# Side-chain swaps in a minibinder against antirestriction protein ArdR

The target is antirestriction protein ArdR from Pseudomonadota.

Target sequence: MTQLIEALRATATRWRAGNQEHPGGVVLVWEGEVYGWKNELRDPESERPGTYAVDKAGVVFKAEGGDNYNGAKAWVAVDPDGR

Starting binder sequence: NKKKKEKELLKYKLKVLNKLIKEIEKIKKDVKTKLNSKKSLKKALKNLEFKYDDYINRVKMMPLSPKEEEEMKNKVEKLKKKIKKLIEEKLKKQ

Structure prediction before any mutation:
Amino acid sequence: MTQLIEALRATATRWRAGNQEHPGGVVLVWEGEVYGWKNELRDPESERPGTYAVDKAGVVFKAEGGDNYNGAKAWVAVDPDGR
Amino acid sequence: NKKKKEKELLKYKLKVLNKLIKEIEKIKKDVKTKLNSKKSLKKALKNLEFKYDDYINRVKMMPLSPKEEEEMKNKVEKLKKKIKKLIEEKLKKQ
């Protein structure tokens, strides 16, 4: 869990460095690859369960619940200690 | 393995784009069929702008020619403008 969170943060930071026209918001990551960005954390139903979102502060959220067709039900903060 | 991972990511990006279009079309359907209050219509307008923004930002991340990118942006912009006009017309009837 900690290694995953650190990898997600590093991935998001690298993306933000090359995409400074998108300040703030959240960087969307699927299976370790950035595929999108949102101006704020919202609309979990647009994302597949298992999608990660990383905000500017490095807080990681996971799209949970739902299914691939209907999208996720919620964004849930990921505990950096793996809880 | 690099090519396989890139192909899987492209498939995922396309699925998200298609889902966003379906979500925008659902806003249009709801505006036409069941959203009648001022509050619900204003919420639909805000939601429409968010979905449009999300679509535009994801199109920019697709491996598209400049022409293909412009065509996709123009299509969703036309759809947004049509829905926005419908929402605004219903709001004026309030």

However plausible they seem, the structures and binding effects described here are computed predictions, not measurements.

## Round 1: K5R+Y12L+K13R+K51Q

With K5R+Y12L+K13R+K51Q, the binder is predicted to bind far worse than the starting design, which remains the baseline. In the baseline's first helix, Lys5 forms a salt bridge with target Glu33, and Lys13 rests against target Tyr35. Binder Tyr12 lies against target Trp30, Tyr35 and Arg48 and hydrogen bonds to Thr51. In the second helix, binder Lys51 pairs with target Asp43 and Glu45 and hydrogen bonds to Ser46.

The variant cannot be placed reliably on the target. Losing an aromatic ring or a paired charge could be responsible, but the swaps are not separated here.

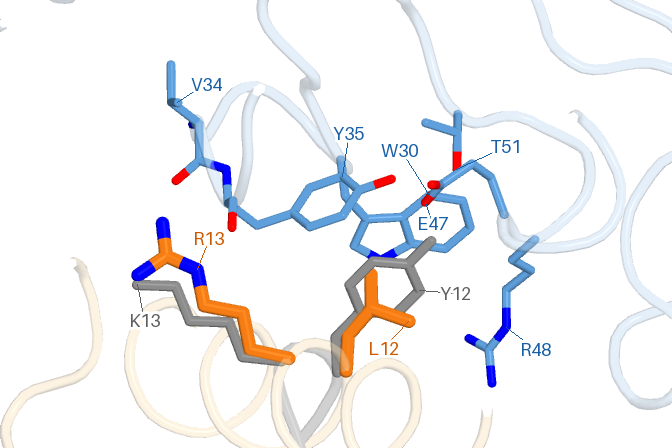
Y12L and K13R, overlaid on the baseline pose, with old side chains in gray, new ones in orange, and target Trp30, Val34, Tyr35, Glu47, Arg48 and Thr51 in blue. Dashes in these pictures mark polar contacts in a single prediction; the text follows the consensus of the predictions, so the two can differ.

## Round 2: K51R

K51R alone ranks far worse and is dropped. Arginine keeps the positive charge that binder Lys51 offers to target Asp43 and Glu45, yet no dependable complex emerges. Charge alone therefore seems insufficient, perhaps because the broad guanidinium group fits less well than lysine's compact amine.

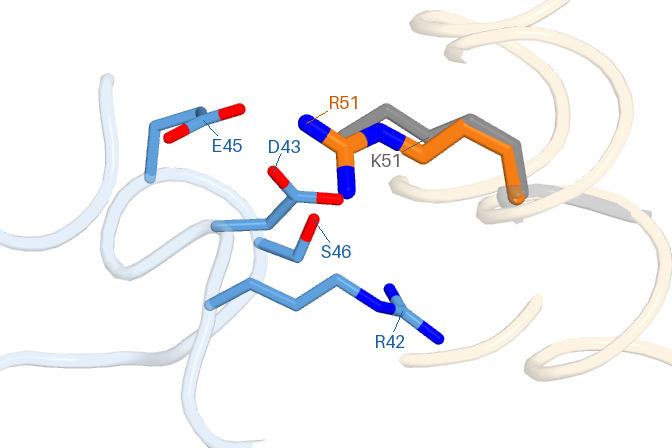
K51R, overlaid on the baseline pose, beside target Arg42, Asp43, Glu45 and Ser46.

## Round 3: K22R

Predicted affinity increases greatly with K22R, and this variant becomes the baseline. Lys22, in the binder's first helix, has no persistent contact with the target. Arg22 lies against target Tyr69 and hydrogen bonds to its backbone, a dual role that suits a flat group rich in hydrogen-bond donors and probably explains the gain.

Nearby, binder Lys19 gives up its own bond to that backbone and settles against target Asn70. Binder Glu23 gains a hydrogen bond to the backbone of target Ser46, although it also approaches the negative charge of target Glu45.

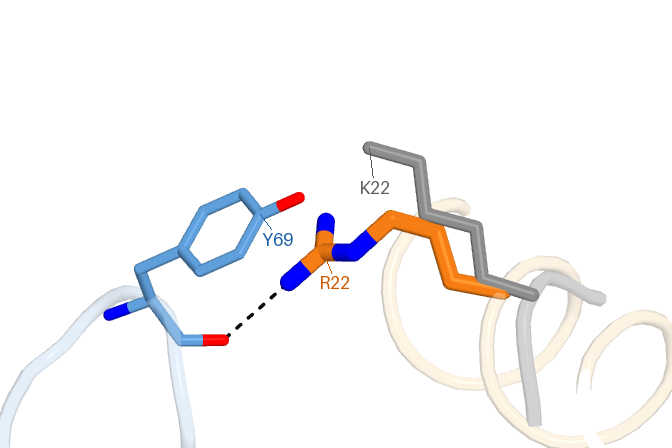
K22R beside target Tyr69.

## Round 4: E23S

E23S gives a much poorer predicted binder and is not kept. Glu23, in the binder's first helix, rests on target Ser46 and hydrogen bonds to its side chain and backbone. Serine would remove the repulsion from target Glu45, but the variant has no trustworthy binding mode. The shorter side chain may be unable to reach its partner.

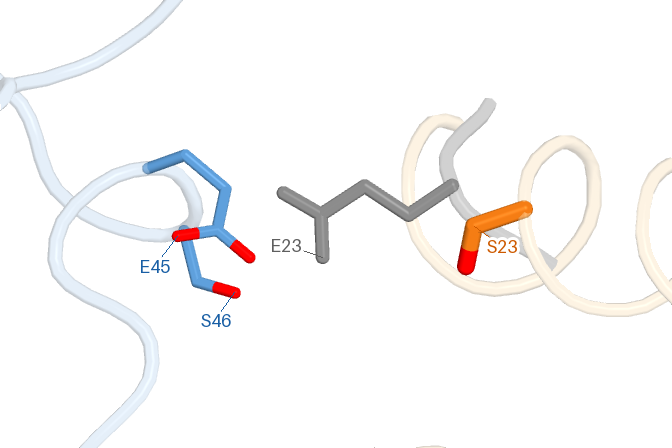
E23S with target Glu45 and Ser46.

## Round 5: R58T

R58T leaves predicted affinity about the same, so the baseline keeps Arg58. This second-helix residue forms a salt bridge with target Glu47 but also sits near the positive target Lys38, whereas Thr58 only grazes target Tyr35. Elsewhere, salt bridges appear from binder Asp54 to target Lys38 and from binder Lys5 to target Glu33, while binder Tyr12 loses its hydrogen bond. The gains and losses may cancel.

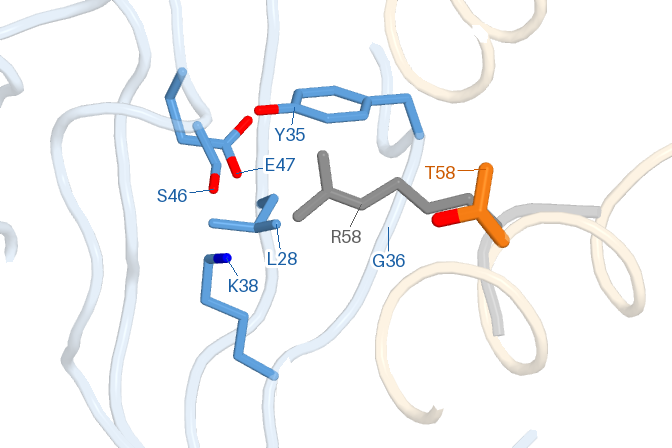
R58T among target Leu28, Tyr35, Gly36, Lys38, Ser46 and Glu47.

## Round 6: Y12W+L20N+K51H+R58M

The combination Y12W+L20N+K51H+R58M ranks far worse, leaving the baseline unchanged. It enlarges the binder ring facing target Trp30, Tyr35 and Arg48, and replaces binder Leu20, which only brushes target Ser46. It also removes the salt-bridging binder residues Lys51 and Arg58. The modelled complex is too uncertain to interpret, although round 2 makes the loss of Lys51 a reasonable suspect.

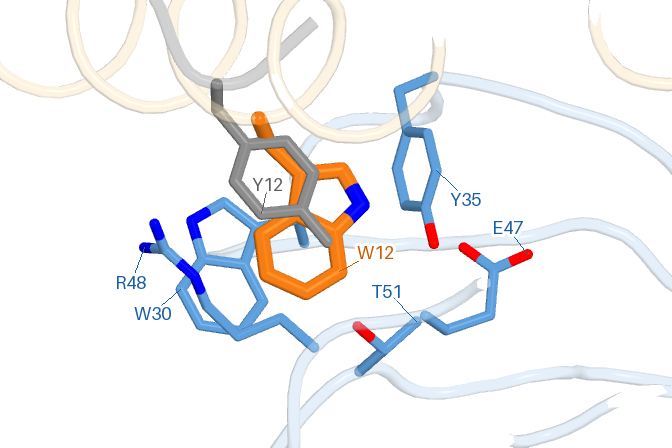
Y12W, overlaid on the baseline pose, with target Trp30, Tyr35, Glu47, Arg48 and Thr51.

## Round 7: N57H

N57H is predicted to bind much worse and is discarded. Asn57, in the binder's second helix, sits against target Trp37, while the histidine variant finds no convincing placement. A larger, rigid ring may be hard to accommodate beside the tryptophan.

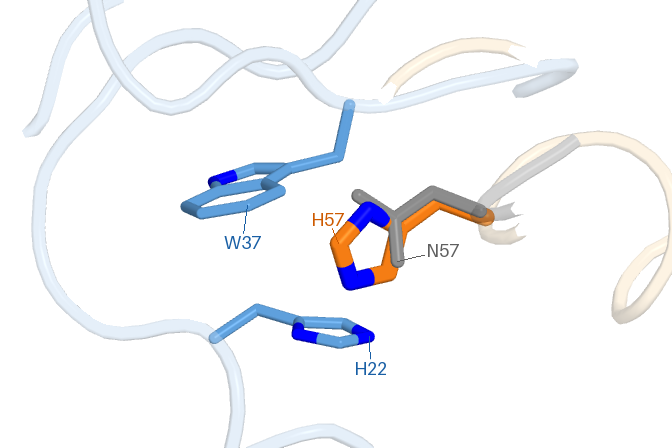
N57H with target His22 and Trp37.

## Round 8: F50N

F50N ranks about level with the baseline and is not adopted. Phe50, in the binder's second helix, leans on target Arg42, and Asn50 does the same. This contact apparently does not need an aromatic ring.

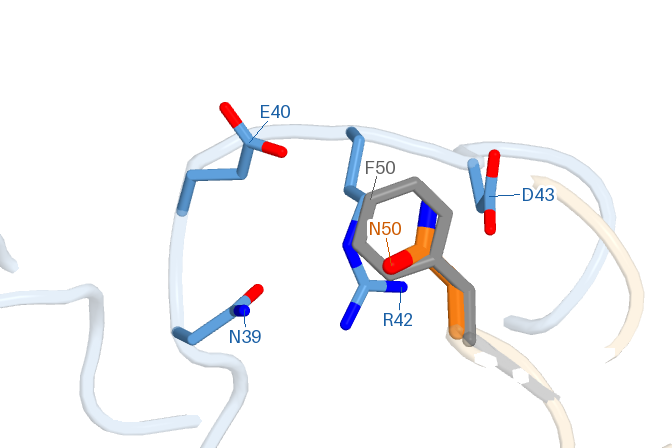
F50N near target Asn39, Glu40, Arg42 and Asp43.

## Round 9: M61Y

With M61Y, predicted affinity decreases sharply, so methionine stays. Met61, in the binder's second helix, nestles against target Trp15, Val34, Tyr35 and Gly36. No reliable complex is obtained with tyrosine. A flexible, nonpolar chain can probably follow this surface in a way that a stiff ring with a polar tip cannot.

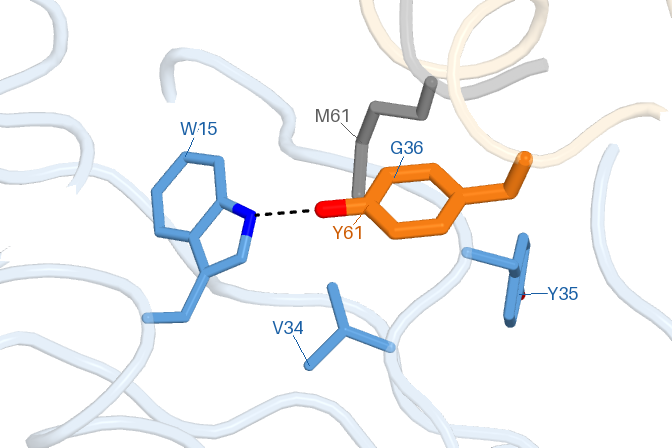
M61Y with target Trp15, Val34, Tyr35 and Gly36.

## Round 10: Y12F

Y12F yields a better predicted binder and joins K22R in the baseline. Binder Phe12 keeps the ring contacts with target Trp30, Tyr35 and Arg48 but lacks the hydroxyl that bonded to target Thr51. That bond may not have repaid the cost of taking the hydroxyl out of water. Binder Asn57 also gains a hydrogen bond to target His22, which could contribute.

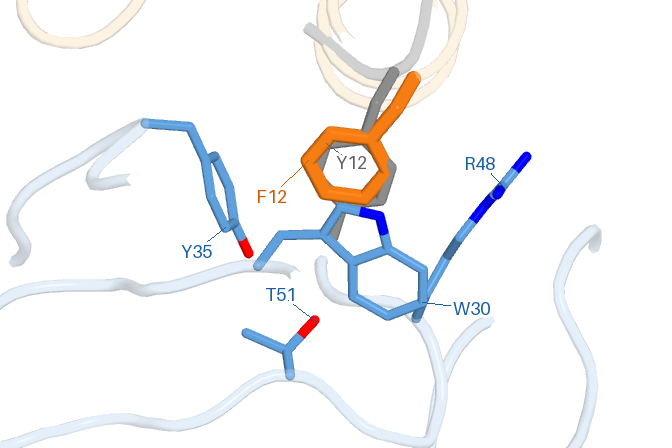
Y12F with target Trp30, Tyr35, Arg48 and Thr51.

## Round 11: F50D

F50D is predicted to bind about as well as the baseline, which retains Phe50. The phenylalanine touches target Asn39 and Arg42. Aspartate stays against Arg42 and adds a salt bridge to it, while binder Lys46 pairs with target Glu40. However, the new carboxylate also lies near Glu40, and that repulsion may offset the benefit.

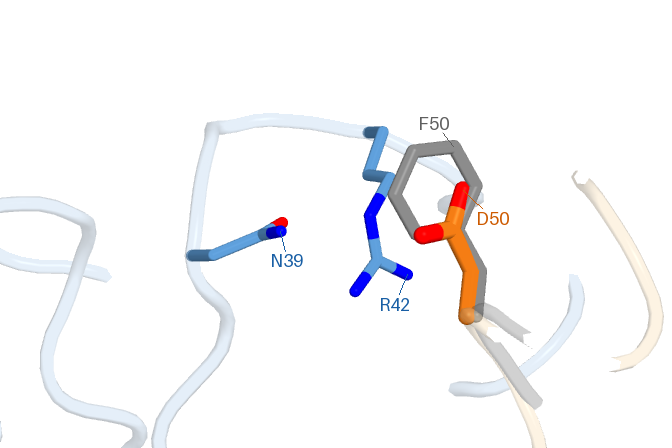
F50D beside target Asn39 and Arg42.

## Round 12: K13H

The K13H variant ranks far worse and is set aside. Binder Lys13 lies along target Tyr35, which His13 scarcely reaches, and the binder shifts on the target. Binder Phe12 leaves target Trp30 and Tyr35 for Ser46 and Glu47, and binder Leu9 loses target Glu33. Lysine's long chain may help hold the first helix in register.

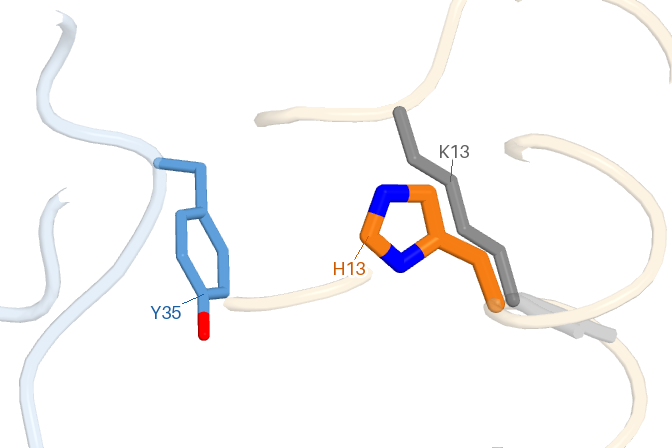
K13H beside target Tyr35, with the baseline binder overlaid on the new pose.

## Round 13: K19A+L20I+D54T+R58N

Predicted affinity decreases greatly with K19A+L20I+D54T+R58N, and the baseline stands. Binder Lys19 hydrogen bonds to the backbone of target Glu45 and touches Ser46, Tyr69 and Asn70, while binder Leu20 makes little contact. Binder Asp54 and Arg58 form salt bridges with target Arg42 and Glu47, respectively. Removing these charged side chains together plausibly costs too much, but the variant's placement is uncertain and no single swap can be blamed.

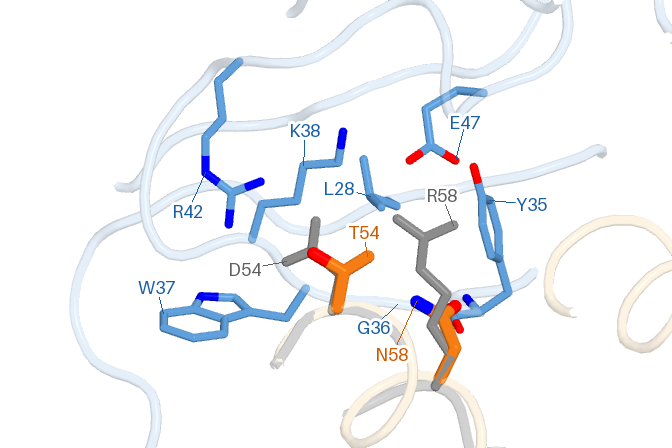
R58N and D54T, overlaid on the baseline pose, with target Leu28, Tyr35, Gly36, Trp37, Lys38, Arg42 and Glu47.

## Round 14: F12L+K13H+K51R+M61F

F12L+K13H+K51R+M61F makes a far poorer predicted binder and is not carried forward. No credible complex is modelled. K13H and K51R each rank far worse alone and could account for this. Little can therefore be inferred about removing the ring of binder Phe12, or about replacing binder Met61 with phenylalanine against target Trp15, Tyr35 and Gly36.

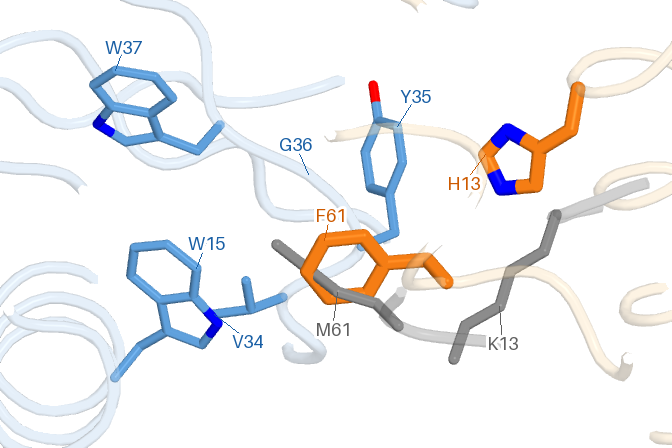
M61F and K13H with target Trp15, Val34, Tyr35, Gly36 and Trp37.

## Round 15: K13R

K13R is predicted to bind worse, so the baseline keeps lysine. Binder Arg13 still rests on target Tyr35, but the binder again shifts. Its Phe12 leaves target Trp30 and Tyr35 for Ser46, and its Leu9 moves from target Glu33 to Trp30 and Arg48. A long, positive side chain seems less disruptive than histidine, yet only lysine preserves the register among the residues tried alone here.

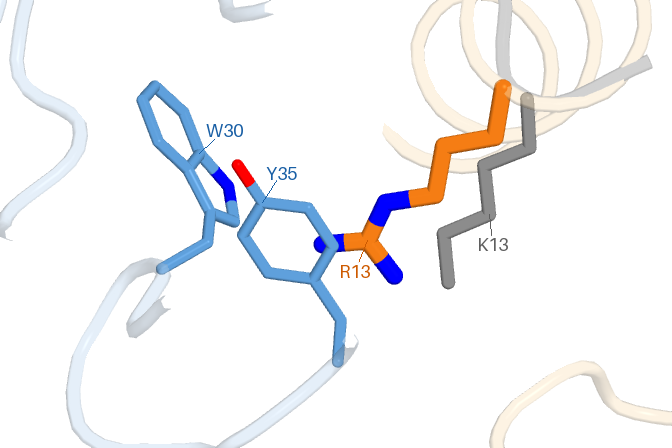
K13R with target Trp30 and Tyr35, with the baseline binder overlaid on the new pose.

## Round 16: L9M+K15E+F50D+N57V

L9M+K15E+F50D+N57V ranks better, and all four swaps enter the baseline. In the binder's first helix, Met9 keeps leucine's contact with target Glu33 and also reaches Trp30. Binder Lys15 faces the like charge of target Arg48, and Glu15 turns this into a salt bridge. In the second helix, binder Asp50 pairs with target Arg42 as in round 11. Binder Val57 trades a hydrogen bond to target His22 for nonpolar contact with His22 and Trp37. Binder Lys13 and Lys46 also gain salt bridges to target Glu33 and Glu40, respectively.

The charge reversal is an attractive explanation, and F50D alone makes little difference, but the gain can be assigned only to the set.

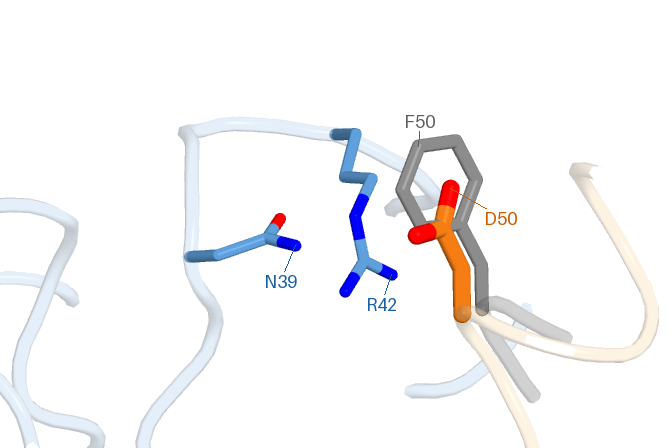
F50D with target Asn39 and Arg42.

## Round 17: E15D

Predicted affinity is essentially unchanged by E15D, and Glu15 stays in the baseline. Binder Asp15 preserves the salt bridge with target Arg48, although binder Lys19 loses a hydrogen bond to the backbone of target Tyr69. Either length of acidic side chain appears to serve.

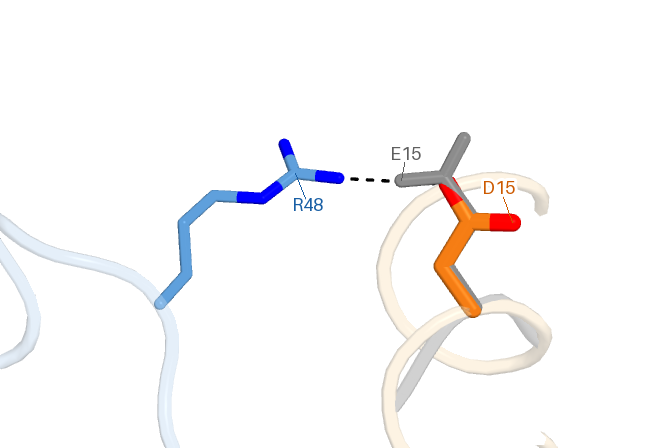
E15D beside target Arg48.

## The final design: L9M+Y12F+K15E+K22R+F50D+N57V

The best design overall comes from round 16. It is predicted to bind far better than the start, and its interface is modelled with confidence.

Final binder sequence: NKKKKEKEMLKFKLEVLNKLIREIEKIKKDVKTKLNSKKSLKKALKNLEDKYDDYIVRVKMMPLSPKEEEEMKNKVEKLKKKIKKLIEEKLKKQ

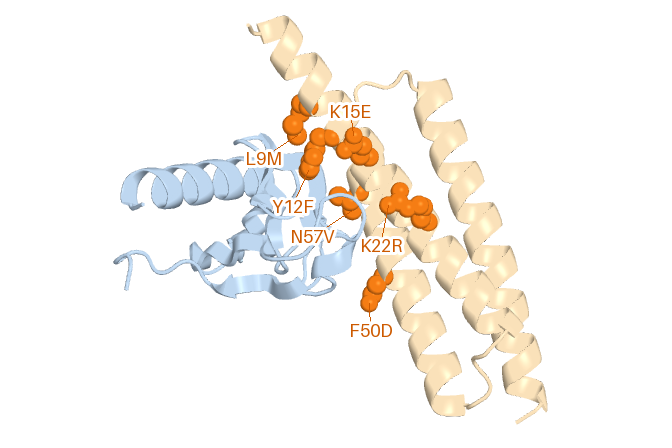
The final complex, with the target in pale blue, the binder in pale orange and the side chains that differ from the start as orange spheres.

On the binder's first helix, the predictions favor arginine at position 22 against target Tyr69, the largest gain seen, and phenylalanine at 12 against target Trp30, Tyr35 and Arg48. They also favor keeping lysine at 13 on target Tyr35 and glutamate at 23 on target Ser46. On the second helix, they favor lysine at 51 for target Asp43 and Glu45, and flexible methionine at 61 for the surface around target Trp15.

Methionine at binder position 9, an acid at 15 facing target Arg48, and compact valine at 57 against target Trp37 are supported only as part of a group. Binder Lys19 and Asp54 make polar contacts but are never tested alone, while positions 50 and 58 tolerate smaller polar residues.

The predictions disfavor histidine at binder positions 13 and 57, tyrosine at 61, and shortening Glu23 to serine. They also caution against treating arginine and lysine as interchangeable, since the swap that raises predicted affinity at position 22 lowers it at 13 and 51.